The target is a bacterial transcriptional regulator.

Target sequence: MPLTRAFKETVMARVKSDRQFRHSLLREGVECLLSGDLDAGKLVLRDFIKATVGFSALSKAVKIPEKSLIRMFGPSGNPQAKKLFRVVAFLQRGEGIRFEVKPRKAA

Starting binder sequence: SEEELKEIKKKIVSKILNYINSLIEAKKKGDPKGNLSEKQKEKILPTFLILFPIIQETGSMELVPKLMHIYSKFTKTYKGID

This is the structural model for those sequences.
């Protein structure tokens, strides 16, 4: 098996099988967005979506065309804030969690 | 101690990721430092598999997005790998 496929499959399998890891990964993706790292945040969220709900079901749930969602989370995507946060809200609800934002001193 | 070992592992992971990222950035700028042979690429790819469980073992989940992002940039920049 190619090493590139093995890494991607390892990450995806962990997201599917380990709820604690999955919730932590979603949190880290959101934290990337809050820190202004849209590229990292989009990539993490894309892989989270692929491993969980999938873009087809996500499209129906948030009423955004599937091709638009795929493009949003692609390498050149520039999602509108309204649509991005609609997706984030849905993903939190689907996992049965709600992230809290607490200010703290930057390291 | 166990906590000191975890911090050392975290620093090592960060240094390895930063080094790989520096190669990617060099390649984008046309710097010869970024011109990797197929053998060098094959040495770097397994590193992503090795670092993932280390990150988990140390509880350094903040490094997972960085690992995933650098992996994506590496495979895109050095076509023919993915």
């Amino acid at each position: 098996m190619p090493l590139t496929r093995a890494f991607k499959e390892t990450v995806m399998a962990r997201v599917k099988s380990d709820r604690q890891f999955r919730h932590s990964l979603l949190r880290e993706g959101v934290e990337c967005l809050l820190s202004g790292d849209l590229d990292a945040g989009k990539l993490v969220l894309r892989d989270f979506i692929k491993a969980t709900v999938g873009f087809s079901a996500l499209s129906k749930a948030v009423k955004i065309p599937e091709k638009s969602l795929i493009r949003m989370f692609g390498p050149s995507g520039n999602p509108q804030a309204k649509k991005l946060f609609r997706v984030v809200a849905f993903l939190q609800r689907g996992e049965g969690i709600r992230f809290e934002v607490k200010p703290r001193k930057a390291a | 101690s166990e906590e000191e070992l975890k911090e050392i592992k975290k620093k090592i992971v960060s240094k390895i990721l930063n080094y790989i990222n520096s190669l990617i950035e060099a390649k984008k700028k046309g710097d010869p430092k970024g011109n990797l042979s197929e053998k060098q690429k094959e040495k770097i790819l397994p590193t992503f598999l090795i670092l993932f469980p280390i990150i988990q073992e140390t509880g350094s989940m903040e490094l997972v997005p960085k690992l995933m992002h650098i992996y994506s940039k590496f495979t895109k920049t050095y076509k023919g790998i993915d």

All structures and binding outcomes here are computed predictions, with no affinity measurements behind them.

## Trial 1: Y71→L and S72→L

Both mutations lie in binder helix 3. Y71 hydrogen-bonds to the backbone of target T4 and rests against T4, F7 and K8, while S72 grazes target L43. Predicted binding is greatly reduced, and the starting design remains the baseline. The variant cannot be placed reliably on the target, so losing the tyrosine's contacts is only a plausible cause.

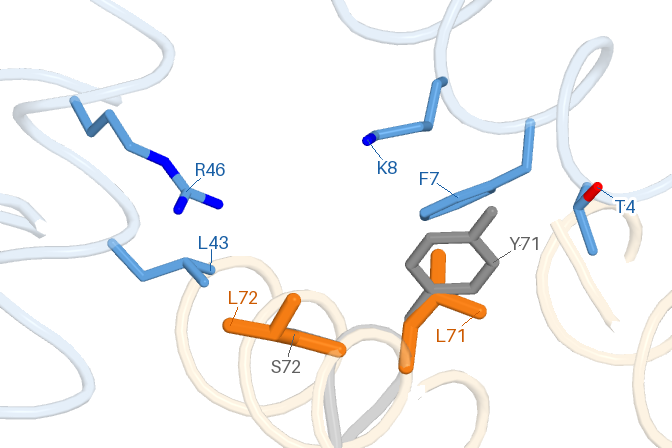
Y71→L and S72→L overlaid on the baseline pose, with old side chains gray, new ones orange, and target T4, F7, K8 and L43 blue. Dashes in these pictures mark polar contacts in a single prediction; some don't hold up in repeat predictions, and the text doesn't count them.

## Trial 2: H69→L

H69, also in binder helix 3, lies against target D39 and A40. Leucine is predicted to strengthen binding and joins the baseline. It keeps both contacts and reaches target L43, probably extending the hydrophobic interface.

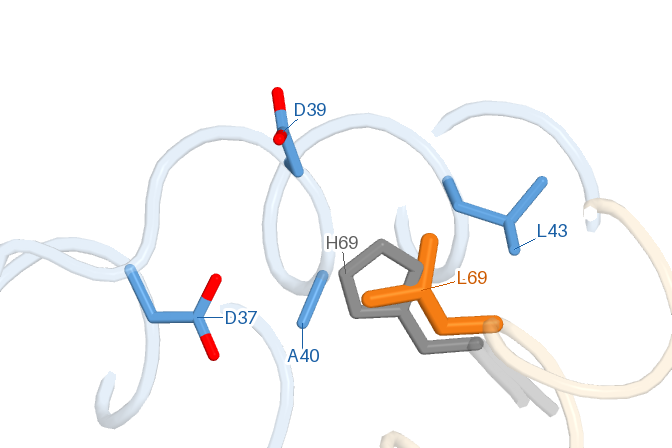
H69→L beside target D37, D39, A40 and L43.

## Trial 3: P65→R and L69→K

In helix 3, binder P65 meets target E28, C32 and V44, and L69 covers target D39, A40 and L43. The double mutant is a poorer predicted binder and is dropped. R65 keeps the proline's contacts and forms a salt bridge with target E28, while K69 trades its packing for a bridge to target D37. These ion pairs may not repay the lost nonpolar contact.

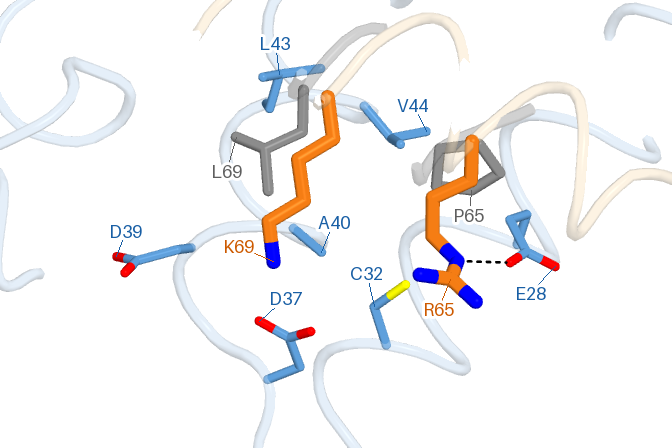
P65→R and L69→K with target E28, C32, D37, L43 and V44.

## Trial 4: L49→F

L49, in binder helix 2, sits against target A6 and F7. Predicted affinity is lower with phenylalanine, so leucine stays. The ring keeps both partners and adds target L3, so the contacts alone do not explain the loss.

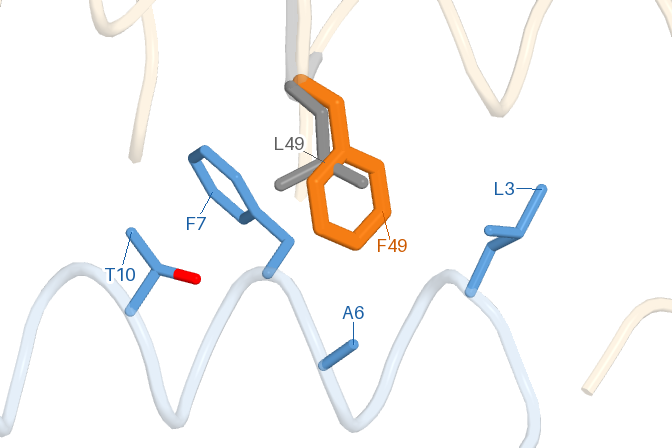
L49→F among target L3, A6, F7 and T10.

## Trial 5: E62→K and P65→A

Binder E62, in helix 3, lies close to the like-charged target E28, and P65 contacts target E28, C32 and V44. Predicted binding is improved, and both mutations are carried forward. K62 forms a salt bridge with target E28, while A65 only brushes target E28 and V44. Replacing repulsion with attraction probably helps, and removing proline may steady the helix, but the two effects cannot be separated.

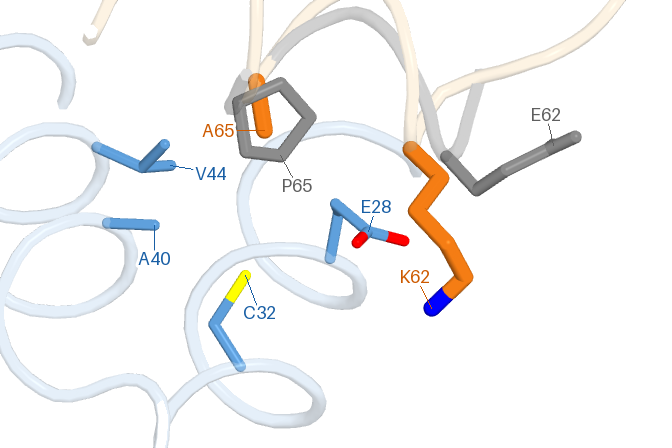
E62→K and P65→A near target E28, C32, A40 and V44.

## Trial 6: M68→Q

From binder helix 3, M68 reaches target V11, L25, L43, V44 and D47. Glutamine is predicted to be strongly deleterious and is not kept. It hydrogen-bonds to target D47 but loses the hydrophobic contacts. Because the two side chains are similar in size, polarity is the likely problem in this largely nonpolar pocket.

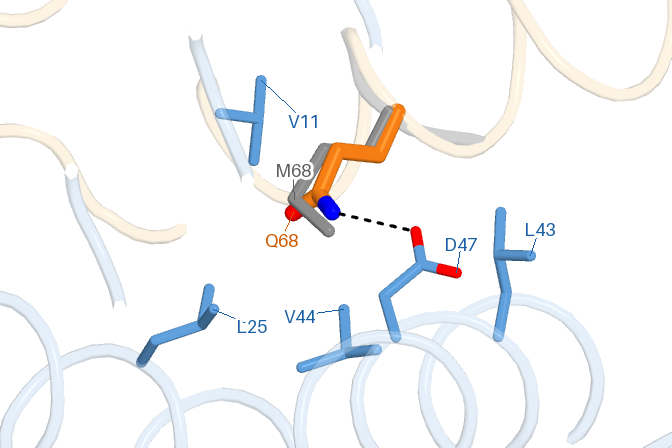
M68→Q among target V11, L25, L43, V44 and D47.

## Trial 7: K62→R and L69→R

Binder K62 pairs with target E28, and L69 lies over target D39, A40 and L43. The arginines are predicted to weaken binding, leaving the baseline as it is. R62 preserves the salt bridge, while R69 pairs with target D37 and retains only A40 of the leucine's partners. As in trial 3, a charge at 69 may be a poor exchange for packing, though neither trial isolates it.

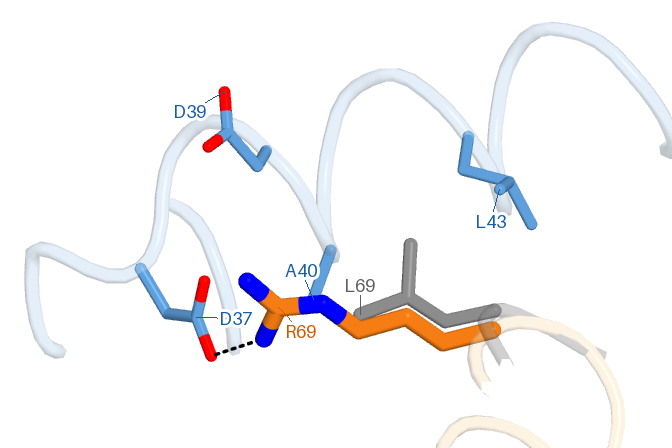
L69→R beside target D37, D39, A40 and L43.

## Trial 8: F52→L

F52, in binder helix 2, nestles among target F7, T10, V11 and F21. Leucine reduces predicted binding, so phenylalanine is retained. L52 still meets target F7 and T10 but loses V11 and F21, suggesting that it is too small to span this patch.

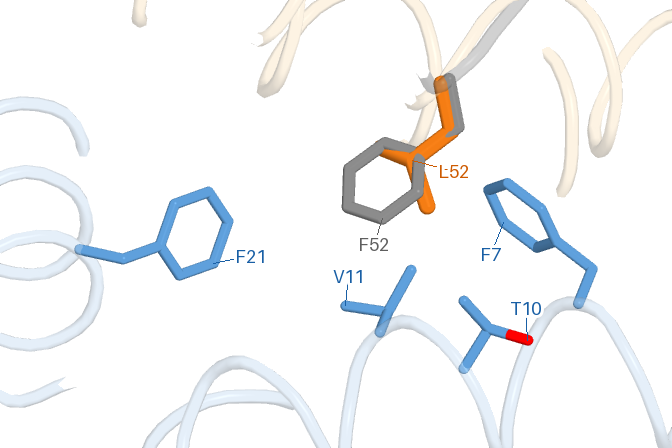
F52→L with target F7, T10, V11 and F21.

## Trial 9: L45→Y and F48→S

In binder helix 2, L45 touches target T4 and F48 leans on target F7. Predicted affinity is lower, and neither mutation is kept. Y45 adds target L3 and S48 still touches F7, but binder V64, M68 and Y71 lose contact with target F21, L25 and F7, respectively. Removing the ring at 48 may loosen the surrounding packing, although the tyrosine could also contribute.

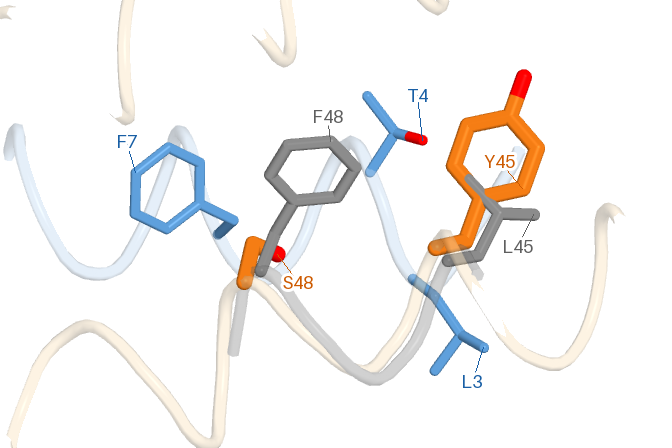
L45→Y and F48→S near target L3, T4 and F7.

## Trial 10: Q56→F and L69→Y

Q56, in binder helix 2, hydrogen-bonds to target R14, while L69 contacts target D39, A40 and L43. The pair is predicted to be roughly neutral, and the baseline stands. F56 replaces the hydrogen bond with packing against target R14 and F21, and Y69 loses target L43. The effects may cancel, or both may be small.

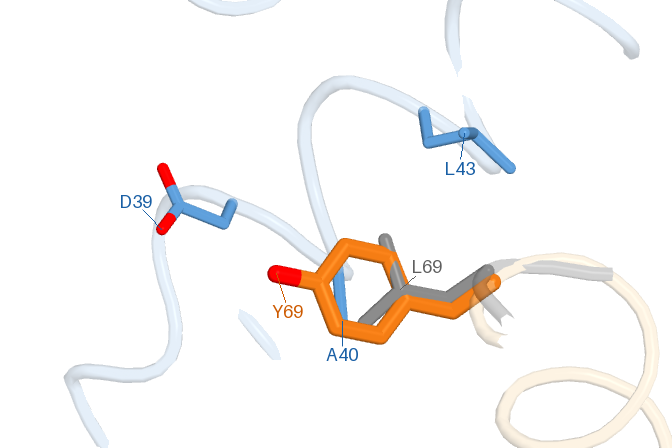
L69→Y beside target D39, A40 and L43.

## Trial 11: A65→Y and M68→I

Binder A65 skims target E28 and V44, and M68 occupies the pocket lined by target V11, L25, L43, V44 and D47. This variant is a far poorer predicted binder and is discarded. No dependable bound model emerges. Branched isoleucine may fit the pocket badly, or tyrosine may crowd its rim.

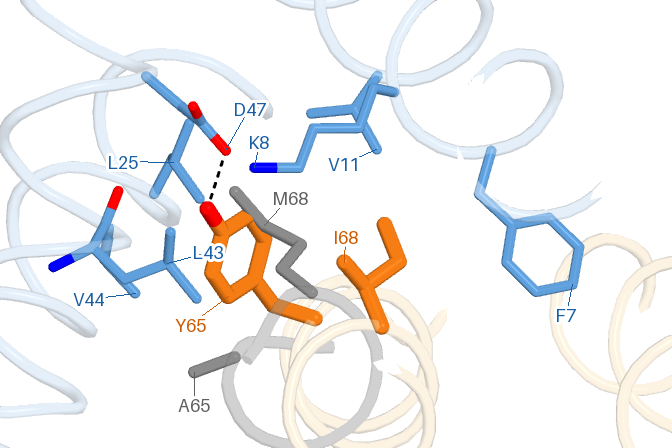
A65→Y and M68→I with target V11, L25, L43, V44 and D47.

## Trial 12: L67→F and M68→F

In binder helix 3, L67 rests on target F7, next to M68 in its hydrophobic pocket. Two phenylalanines are predicted to weaken binding greatly, so the baseline is unchanged. The variant's placement is too uncertain to read contacts from, but adjacent rigid rings may be more than this space accommodates.

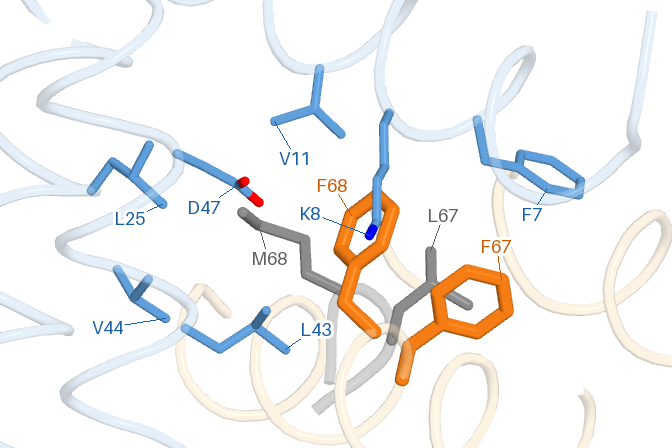
L67→F and M68→F with target F7, V11, L25, L43 and V44.

## Trial 13: A65→L and M68→G

Binder A65 lightly touches target E28 and V44, beside the pocket that holds M68. Predicted affinity is much lower, and both mutations are dropped. Again, no binding arrangement can be trusted. Glycine would empty the pocket and could destabilize the helix, though an effect of L65 cannot be excluded.

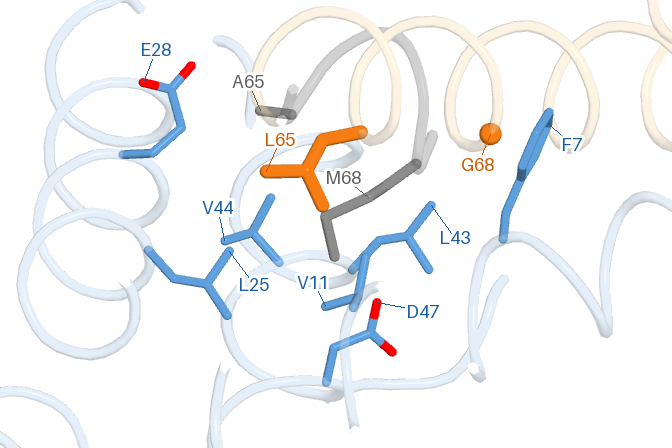
A65→L and M68→G with target V11, L25, E28, L43 and V44.

## Trial 14: L45→N and Y71→H

Binder L45 contacts target T4, while Y71 lies against target T4 and F7 and hydrogen-bonds to the T4 backbone. The pair is predicted to be beneficial and becomes the baseline. N45 only grazes target L3 and T4, and H71 meets target T4, F7 and K8 without the hydrogen bond. Binder F52, T75 and D82 gain contacts with target R14, T4 and P2, respectively. The smaller ring may let the binder's C-terminal end settle closer, but neither mutation is tested alone.

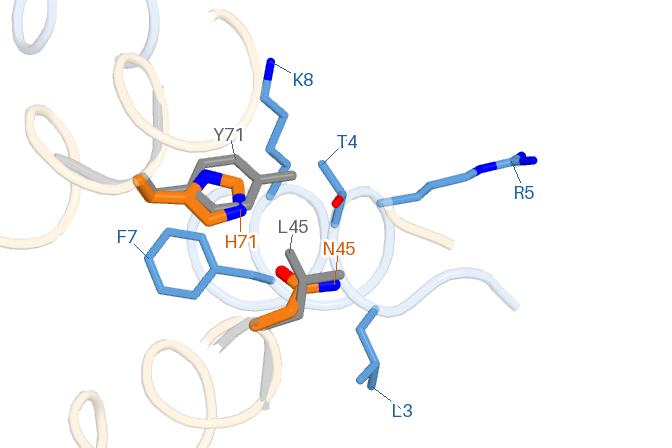
L45→N and Y71→H near target L3, T4, F7 and K8.

## Trial 15: N45→L and P46→K

In binder helix 2, N45 makes marginal contact with target L3 and T4, and P46 sits against L3. Predicted binding is essentially unchanged, and neither mutation is adopted. L45 engages target L3 and T4 more fully, and K46 still meets L3. However, binder H71 loses target T4 and K8, and binder T75 loses T4, perhaps offsetting the gain.

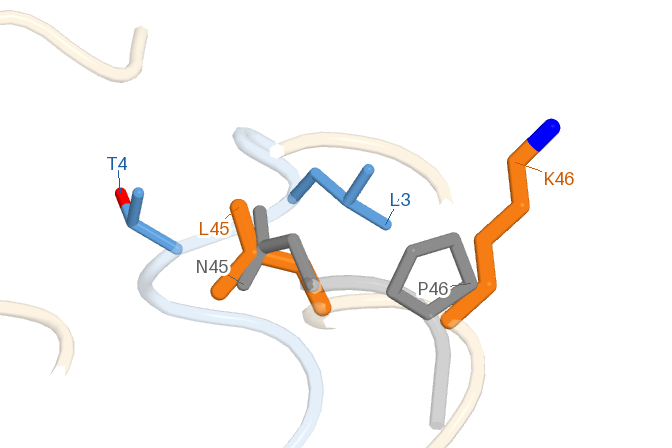
N45→L and P46→K beside target L3 and T4.

## Trial 16: N45→L and K79→Y

Binder N45 just reaches target L3 and T4, while K79, in helix 3, has no consistent target partner. Predicted affinity is higher, and both mutations enter the baseline. L45 lies against target L3 and T4, and binder Y79 and I81 both meet T4, although H71 loses target T4 and K8 and F52 loses target R14. Comparison with trial 15 suggests that the tyrosine helps by covering T4, but those variants also differ at position 46.

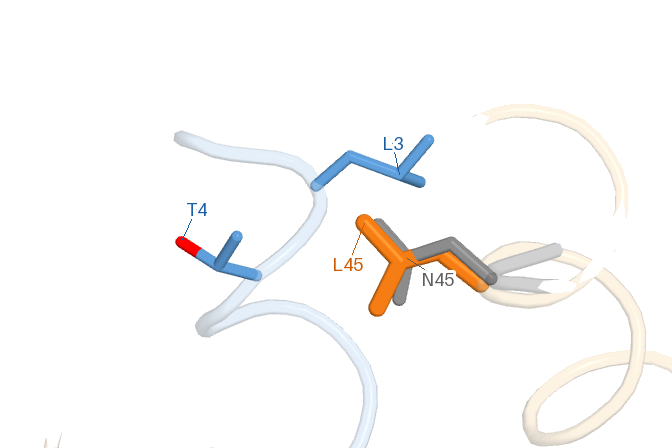
N45→L beside target L3 and T4.

## The design and its interface

The best design overall comes from trial 16: SEEELKEIKKKIVSKILNYINSLIEAKKKGDPKGNLSEKQKEKILPTFLILFPIIQETGSMKLVAKLMLIHSKFTKTYYGID

It carries E62→K, P65→A, H69→L, Y71→H and K79→Y, with position 45 back at leucine. It is a far better predicted binder than the starting design, and its interface is modelled with confidence.

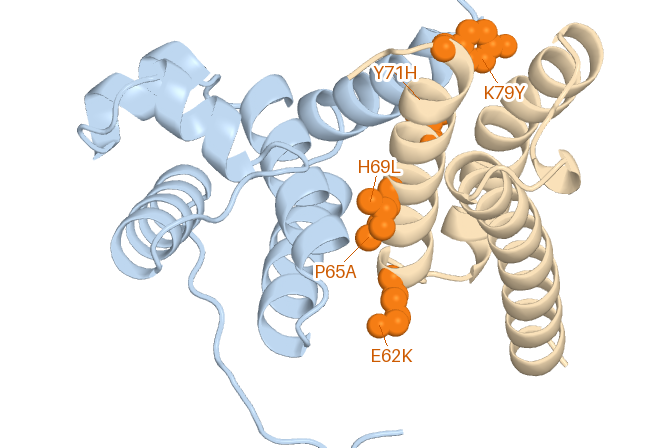
The whole final complex, with the target pale blue, the binder pale orange, and side chains that differ from the start as orange spheres.

The predictions favor a mainly hydrophobic face on binder helices 2 and 3. At its center, a flexible, nonpolar methionine at 68 reaches target V11, L25 and V44. Every variant replacing it has much lower predicted affinity, although only glutamine is tested alone. Phenylalanine is preferred to leucine at 52, where it spans target F7 to F21, whereas leucine is preferred to phenylalanine at 49. Binder F48 and L67, both against target F7, seem worth keeping, on the evidence of paired mutations.

Around that core, the predictions favor leucine at 69 against target L43. They also favor lysine at 62, near target E28, together with a small alanine at 65, although the salt bridge is not evident in the final model. Along target L3, T4 and F7, the preferred combination is binder L45, H71 and Y79, with a ring at 71 apparently mattering more than a hydrogen bond. The changes to avoid are those that make the core polar, hollow it out or overfill it, and probably those that trade packing at 69 for a salt bridge.